# Mutating an antibody Fv against MqsR

The target was MqsR, the motility quorum-sensing regulator, from Myxococcota; the sequence used may represent one domain of the protein. The site combined a helical patch with two strands and the short loop joining them.

Target sequence: MEKRTPTYDLEGFRQEFCSAKALRMTRTAQDTGLQLGLTLQDVVQVVQSMKRAHFSKSMTSHANHRIWQDVYHVPWGSVLLYVKLTVDDRGRLILSMKEK

Starting Fv: VH: QVQLQESGPGLVAPSQSLSITCTVSGFSLTEYGVNWVRQPPGKGLEWLGMISKSGKTSYNSALKSRLSISKDNSKSQVFLKMNSLHTDDTARYYCARYPPTGFNYWGQGTTLTVSS VL: DIVLTQSPASLSASVGETVTITCRASGNIKKALAWYQQKQGKSPQLLVYYAKYLEDGVPSRFSGSGSGTQYSLKINSLQPDDFGSYYCQHYYRFPWTFGGGTKLEIK

Predicted structure:
Amino acid sequence: MEKRTPTYDLEGFRQEFCSAKALRMTRTAQDTGLQLGLTLQDVVQVVQSMKRAHFSKSMTSHANHRIWQDVYHVPWGSVLLYVKLTVDDRGRLILSMKEK
Amino acid sequence: QVQLQESGPGLVAPSQSLSITCTVSGFSLTEYGVNWVRQPPGKGLEWLGMISKSGKTSYNSALKSRLSISKDNSKSQVFLKMNSLHTDDTARYYCARYPPTGFNYWGQGTTLTVSS
Amino acid sequence: DIVLTQSPASLSASVGETVTITCRASGNIKKALAWYQQKQGKSPQLLVYYAKYLEDGVPSRFSGSGSGTQYSLKINSLQPDDFGSYYCQHYYRFPWTFGGGTKLEIK
């Protein structure tokens, strides 16, 4: 299922992920970071650069249809990142990221 | 507060060398790269080169043989050196912070005049 | 080296008009293009990045568009504060380059 409005508060993610130590990333996000040569501090800066204009859609997870994922298209240098903001099964904020 | 400020000699004779310092505050040079841009009087912007957060450099192709960019992370300073100055090098010299979203912070620039 | 050609080089317009400035790249820059505004005697200011996204604080009457080798900046309903010079700049691959600039003057 998809919708055109965010499920999660972007400012909440920006406040939570304000340091490398605070990041919670999927394996996909970690792999993307390695492939693009991004440090954890770079990922923090990606999150800090995110704004509503980057929002694309909110959609349900294939693995758990009760969990929504907010999709952002985030410019980063000459690439566009596909960033998903969501929660794990305990409600903790997590991010996923890949090159679009 | 993110700030960049250029300081340089103001007036230099032809054939001599230029050294301009960009002093930054409000961010670390280990987190962001810095670019150098110049603007001759009444003319457009010309990219000179950059130094990345990791210390890698790239230069304007036409000026590459005369340019050197370096930094001291602990002093929050980036250095532009240019050899063999010509009167055509008369310009305002800017440093600008590069996040990977364009040059979002610029210094006010410092004027260099190359004249006998 | 990728060359950026801006047109027009200069432009006169009245307050309230809509203007468009174009930037053509000599090779595909895949939207890695920024637009800057420079007012007389001031440092440049970022307006647009990645071809279409507005920097914070930039009025919505500015819009960027384009892909591949063709890009434009549109200014709707010109205001007195919009007069000055405009530069495109690519950051697709080194060396980076600016366009030649467009001077926007009050008619």

All structures and binding effects here were computed, so however plausible they look, none is a measurement. H: and L: mark the antibody's heavy and light chains, and target residues have no prefix. Numbering is sequential along each chain.

In the starting model, H:P100 of CDR-H3 rested against W76 and shared a backbone hydrogen bond with G77. L:Y91 of CDR-L3 covered G77 and S78, with L:A32 also against S78. From CDR-L2, L:Y50 lay across P75, V79 and L80, and L:Y53 across H54 and P75. The framework residue L:Y49 leaned on K51 and P75 and hydrogen-bonded to K51 and H54.

K51 also bonded to the backbone of L:L54 and formed a salt bridge with L:D56. Elsewhere on the helical patch, H:Y32 hydrogen-bonded to Q45 and H:K53 paired with D42.

A script chose each trial's mutations and applied them to the template, the best design so far.

## Trial 1: H:P100K/L:Y49S/L:L54F/L:Y91R

With H:P100K/L:Y49S/L:L54F/L:Y91R, predicted affinity decreased sharply. Long, positively charged side chains replaced the rings against W76, G77 and S78, while serine offered much less reach than L:Y49. The variant could not be placed reliably, so lost packing is only an inference.

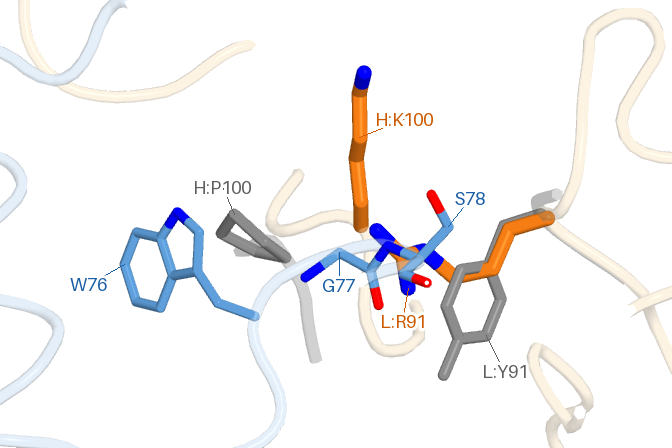
H:P100K/L:Y91R overlaid on the template's pose near W76, G77 and S78, with old side chains gray, new ones orange and target residues blue. Here and below, any dashes link polar atoms that lie close in one sampled model; some don't hold up in repeat predictions, and the text doesn't count them.

## Trial 2: L:Y49N/L:Y50D

L:Y49N/L:Y50D made the modelled interaction much weaker and left its geometry uncertain. Both tyrosines had touched P75. Small polar replacements probably covered it poorly, and aspartate would have brought a charge beside the nonpolar V79 and L80.

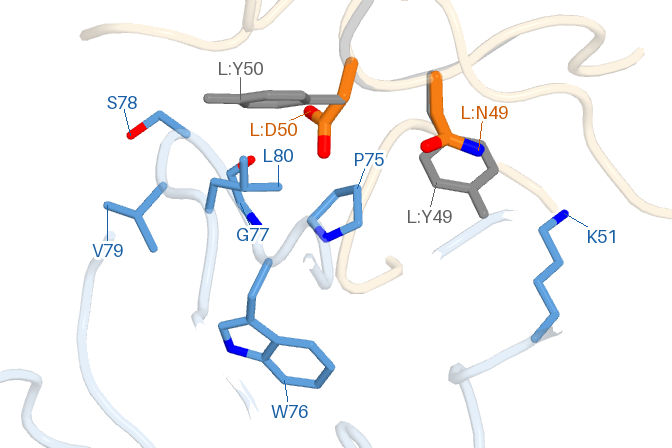
L:Y49N/L:Y50D overlaid on the template's pose near K51, P75, V79 and L80.

## Trial 3: H:P99I/H:P100N/H:G102I/L:K30N

Predicted affinity fell steeply with H:P99I/H:P100N/H:G102I/L:K30N. H:N100 kept the proline's contacts and added a hydrogen bond to W76. H:I99 grazed Q45, H:I102 made no lasting contact, and L:N30 brushed S78 as the lysine had. K51 exchanged its bond to L:L54 for a salt bridge with L:E55.

These contacts did not explain the loss. Replacing two proline residues and a glycine may have changed the conformations CDR-H3 preferred.

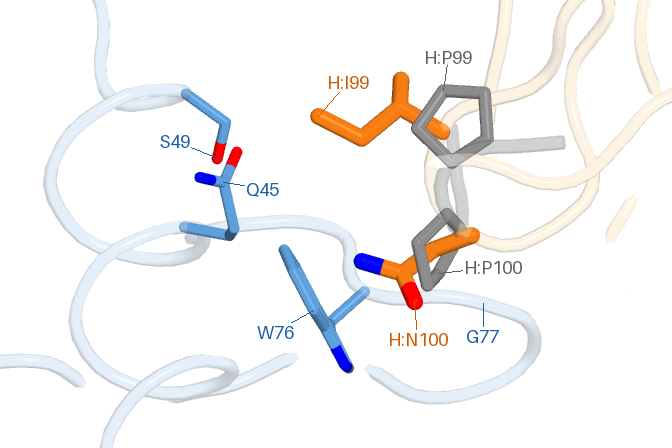
H:P99I/H:P100N beside Q45, S49, W76 and G77.

## Trial 4: H:E31D/H:T101S/L:K30N/L:Y92F

H:E31D/H:T101S/L:K30N/L:Y92F greatly weakened the modelled interaction. The original residues had only skimmed Q41, P75 and S78, and the mutations were mostly conservative. With no dependable model of the complex, the cause remained unclear.

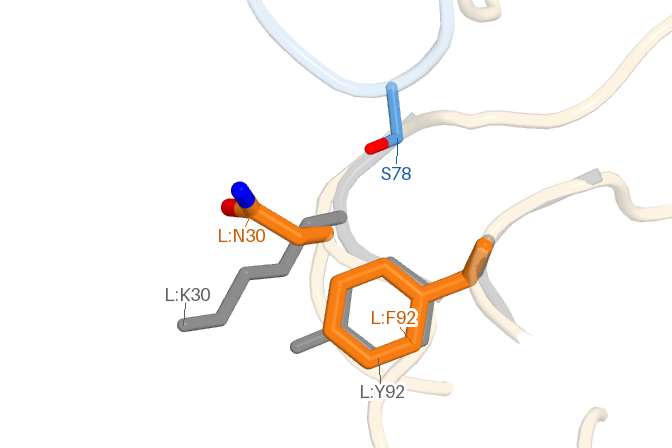
L:K30N/L:Y92F next to S78.

## Trial 5: L:Y49Q/L:Y91L

The pair L:Y49Q/L:Y91L brought a large decrease in predicted affinity, and no clear binding mode emerged. Glutamine could still hydrogen-bond and leucine was still hydrophobic, but neither offered the flat ring that had lain against P75 or the G77–S78 loop. Shape may therefore have mattered.

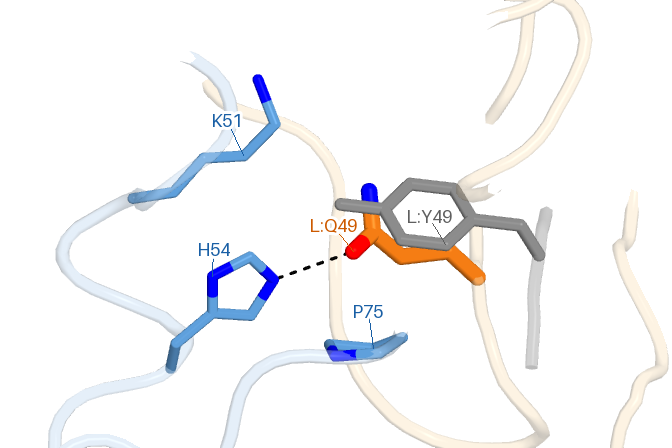
L:Y49Q with K51, H54 and P75.

## Trial 6: H:K53R/L:A32S/L:Y50V/L:Y53L

After H:K53R/L:A32S/L:Y50V/L:Y53L, the modelled interaction was far weaker and its arrangement unresolved. Arginine retained the charge that had paired with D42, and serine added only a hydroxyl near S78. Losing two aromatic rings around P75 seemed the likelier cause, though it was not tested separately.

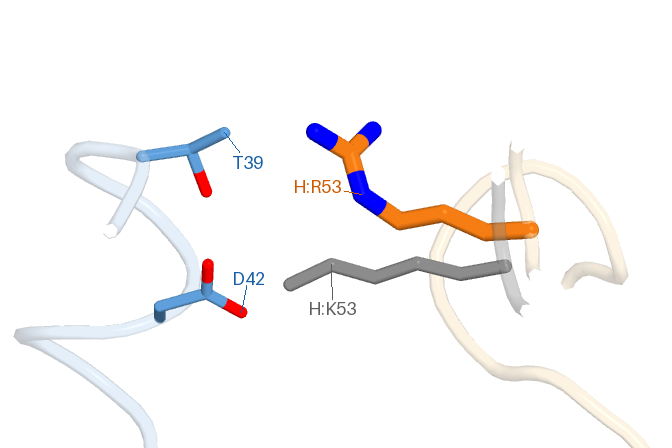
H:K53R superimposed on the template's pose beside T39 and D42.

## Trial 7: H:E31P/L:Y49D/L:Y50L/L:Y92L

Predicted affinity dropped heavily with H:E31P/L:Y49D/L:Y50L/L:Y92L, and the Fv found no convincing position. H:E31 and L:Y92 had been marginal contacts, whereas L:Y49 and L:Y50 had together spanned K51, H54, P75, V79 and L80. Aspartate and leucine probably could not cover that surface.

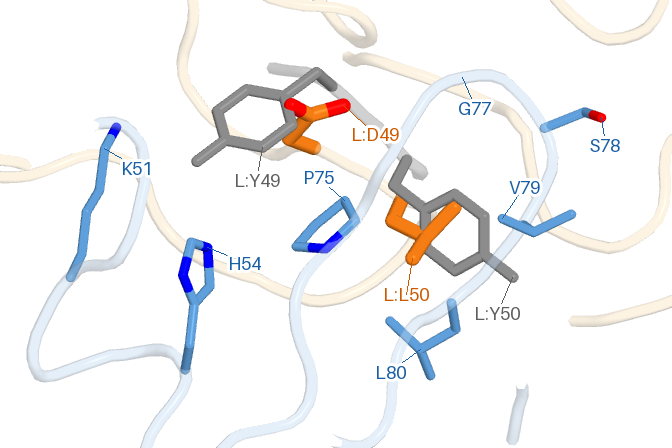
L:Y49D/L:Y50L near K51, H54, P75, V79 and L80.

## Trial 8: L:A32I/L:Y50D/L:E55D/L:D56E

L:A32I/L:Y50D/L:E55D/L:D56E left the modelled interaction much weaker, without a trustworthy structure. Isoleucine may have crowded S78 where alanine had fitted, and aspartate again replaced the ring over V79 and L80. The two acids near K51 kept their charge but changed their reach.

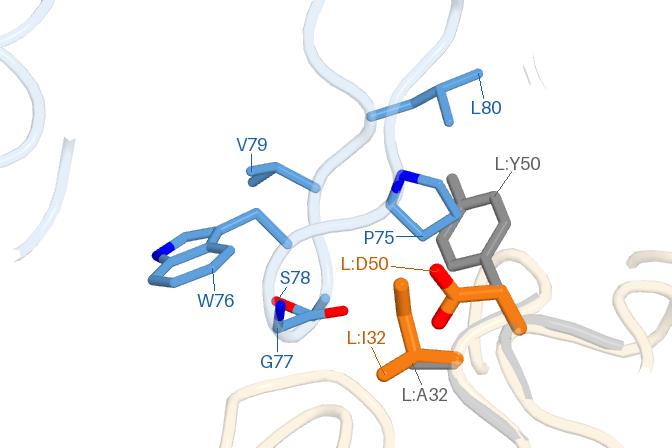
L:A32I/L:Y50D overlaid on the template's pose along P75 to L80.

## Trial 9: H:P100V/L:Y91S

For H:P100V/L:Y91S, predicted affinity decreased greatly and the placement was uncertain. The original residues had both met G77. Valine lacked the backbone constraint that may have positioned proline's hydrogen bond, and serine offered little surface to the loop.

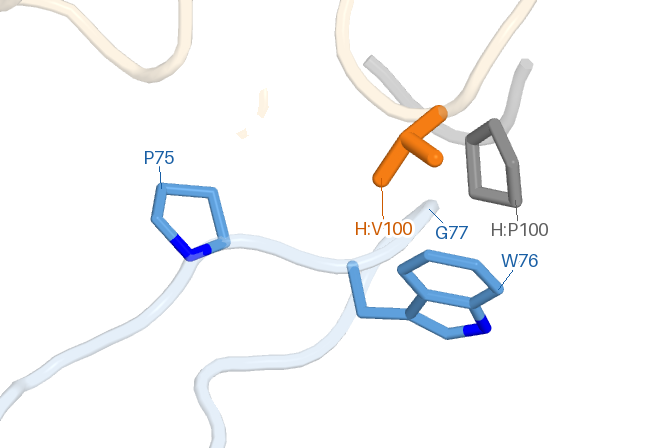
H:P100V beside P75, W76 and G77.

## Trial 10: H:P100Y/L:Y49W/L:Y53S/L:L54K

The modelled interaction became far weaker with H:P100Y/L:Y49W/L:Y53S/L:L54K, so the starting Fv remained the template. New contacts could not be assigned. The larger rings may have fitted poorly against W76 and P75, while L:S53 would have left H54 less covered.

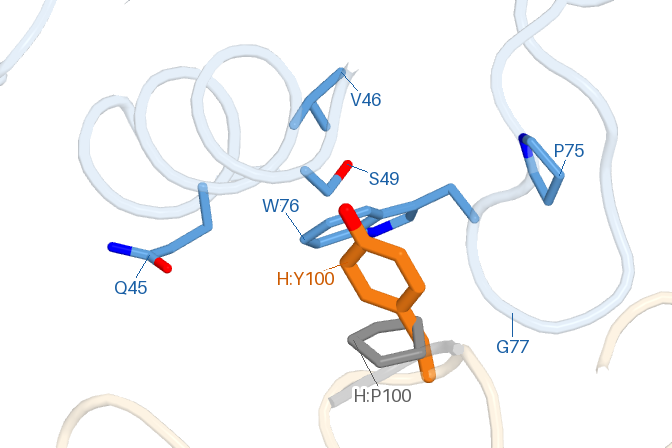
H:P100Y superimposed on the template's pose near Q45, S49, W76 and G77.

## Trial 11: H:E31S/L:R93K

With H:E31S/L:R93K, predicted affinity increased, and this variant became the template. H:E31 had grazed Q41, whereas serine made no persistent contact in this model. Neither arginine nor lysine at L:93 steadily engaged the target, so the contacts did not account for the gain.

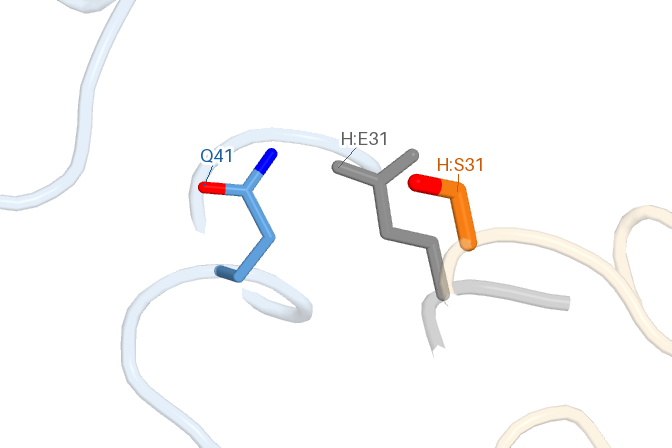
H:E31S shown with Q41.

## Trial 12: H:Y98T/L:Y91S

H:Y98T/L:Y91S made the modelled interaction much weaker than the new template's. H:T98 lost the tyrosine's faint contact with G77, and L:S91 only brushed the loop that the ring had covered. L:Y50 also lost its contact with V79, suggesting that removing the two rings loosened neighbouring packing.

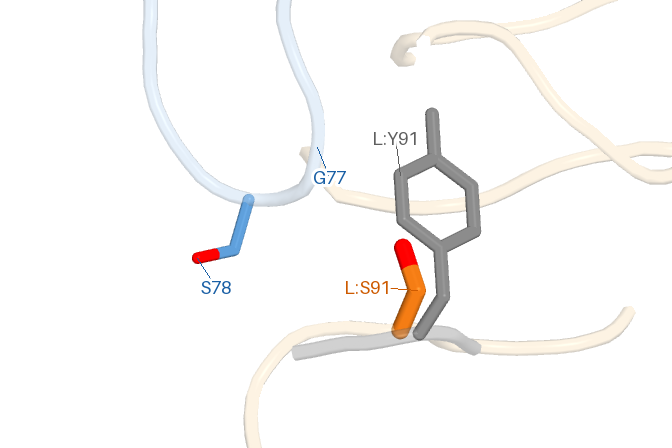
L:Y91S beside G77 and S78.

## Trial 13: H:Y32P/L:Y50E/L:Y53S/L:Y91L

H:Y32P/L:Y50E/L:Y53S/L:Y91L sharply decreased predicted affinity and gave no reliable complex. Proline lacked the hydroxyl of H:Y32, which had sat near Q45. The light chain lost three rings that had covered H54, P75 and G77 to L80, probably removing much of its packing.

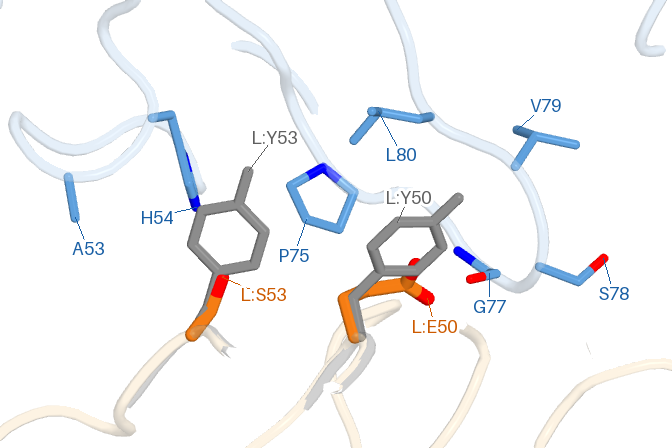
L:Y50E/L:Y53S overlaid on the template's pose near H54, P75, V79 and L80.

## Trial 14: H:P99L/H:T101L/L:Y53F/L:W96F

The modelled interaction got stronger with H:P99L/H:T101L/L:Y53F/L:W96F, and all four mutations entered the template. H:L99 settled against W76, where proline had made no steady contact. H:L101 engaged P75 and W76, where threonine had only grazed P75. L:F53 kept the contacts with H54 and P75, L:96 still had no stable target partner, and L:Y49 lost its hydrogen bond to K51.

Extra hydrophobic packing around W76, on either side of the retained H:P100, was a plausible explanation, although no mutation was isolated.

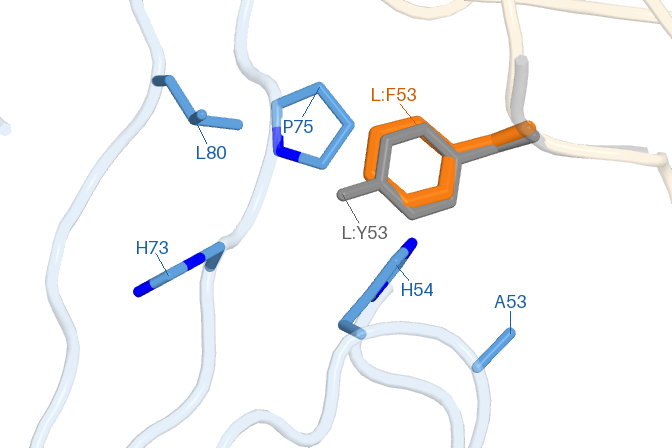
L:Y53F among the target's A53, H54, H73, P75 and L80.

## Trial 15: H:S31E/H:Y32N/L:I29L/L:F53Y

Predicted affinity decreased with H:S31E/H:Y32N/L:I29L/L:F53Y, and the template was kept. In that template, the backbone of H:S31 bonded to Q45, which H:Y32 now only skimmed. In the variant, H:E31 lay against Q41 instead, and H:N32 bonded to Q45. L:Y53 added contact with the target's A53, L:L29 still grazed S78, and H:K53 gained a hydrogen bond to T39.

The contacts gave no clear reason for the decline. Both mutations at H:31 were consistent with a preference for serine over glutamate, but each came with other changes.

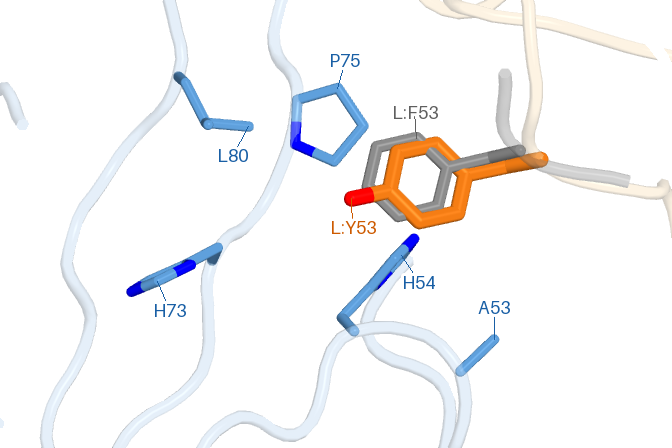
L:F53Y among the target's A53, H54, H73, P75 and L80.

## The final design

The best design came from trial 14 and carried H:E31S/H:P99L/H:T101L/L:Y53F/L:R93K/L:W96F. Its predicted affinity was far above the starting Fv's, and its interface was modelled with confidence.

Final Fv: VH: QVQLQESGPGLVAPSQSLSITCTVSGFSLTSYGVNWVRQPPGKGLEWLGMISKSGKTSYNSALKSRLSISKDNSKSQVFLKMNSLHTDDTARYYCARYLPLGFNYWGQGTTLTVSS VL: DIVLTQSPASLSASVGETVTITCRASGNIKKALAWYQQKQGKSPQLLVYYAKFLEDGVPSRFSGSGSGTQYSLKINSLQPDDFGSYYCQHYYKFPFTFGGGTKLEIK

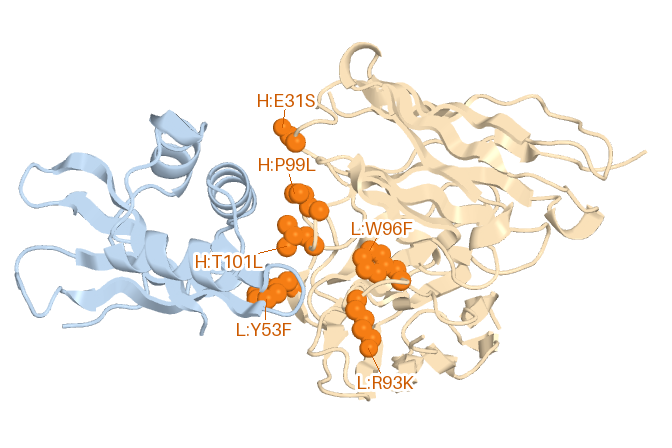
The final complex, with MqsR pale blue, the Fv pale orange and side chains that differ from the start as orange spheres.

## What MqsR wants from a binder

The predictions favored aromatic and nonpolar cover from P75 to L80. That meant tyrosine at L:49 against P75 and bonded to H54, tyrosine at L:50 over P75, S78, V79 and L80, and tyrosine at L:91 against G77. An aromatic ring at L:53 covered H54 and P75, while the small L:A32 and the ring of L:Y92 met S78. In CDR-H3, the favored arrangement was leucine, proline and leucine at H:99 to H:101, clustered around W76 with the backbone bond to G77 preserved.

On the helical patch, the best model used complementary polar groups. H:K53 paired with D42 and bonded to Q45, the backbone of H:S31 also bonded to Q45, and the acids L:E55 and L:D56 paired with K51.

The predictions disfavored every variant that replaced H:P100, L:Y49, L:Y50 or L:Y91, whether with charged, polar or hydrophobic residues. Because mutations always came in groups, the individual costs remained unknown, but these were the positions the models most consistently suggested leaving alone.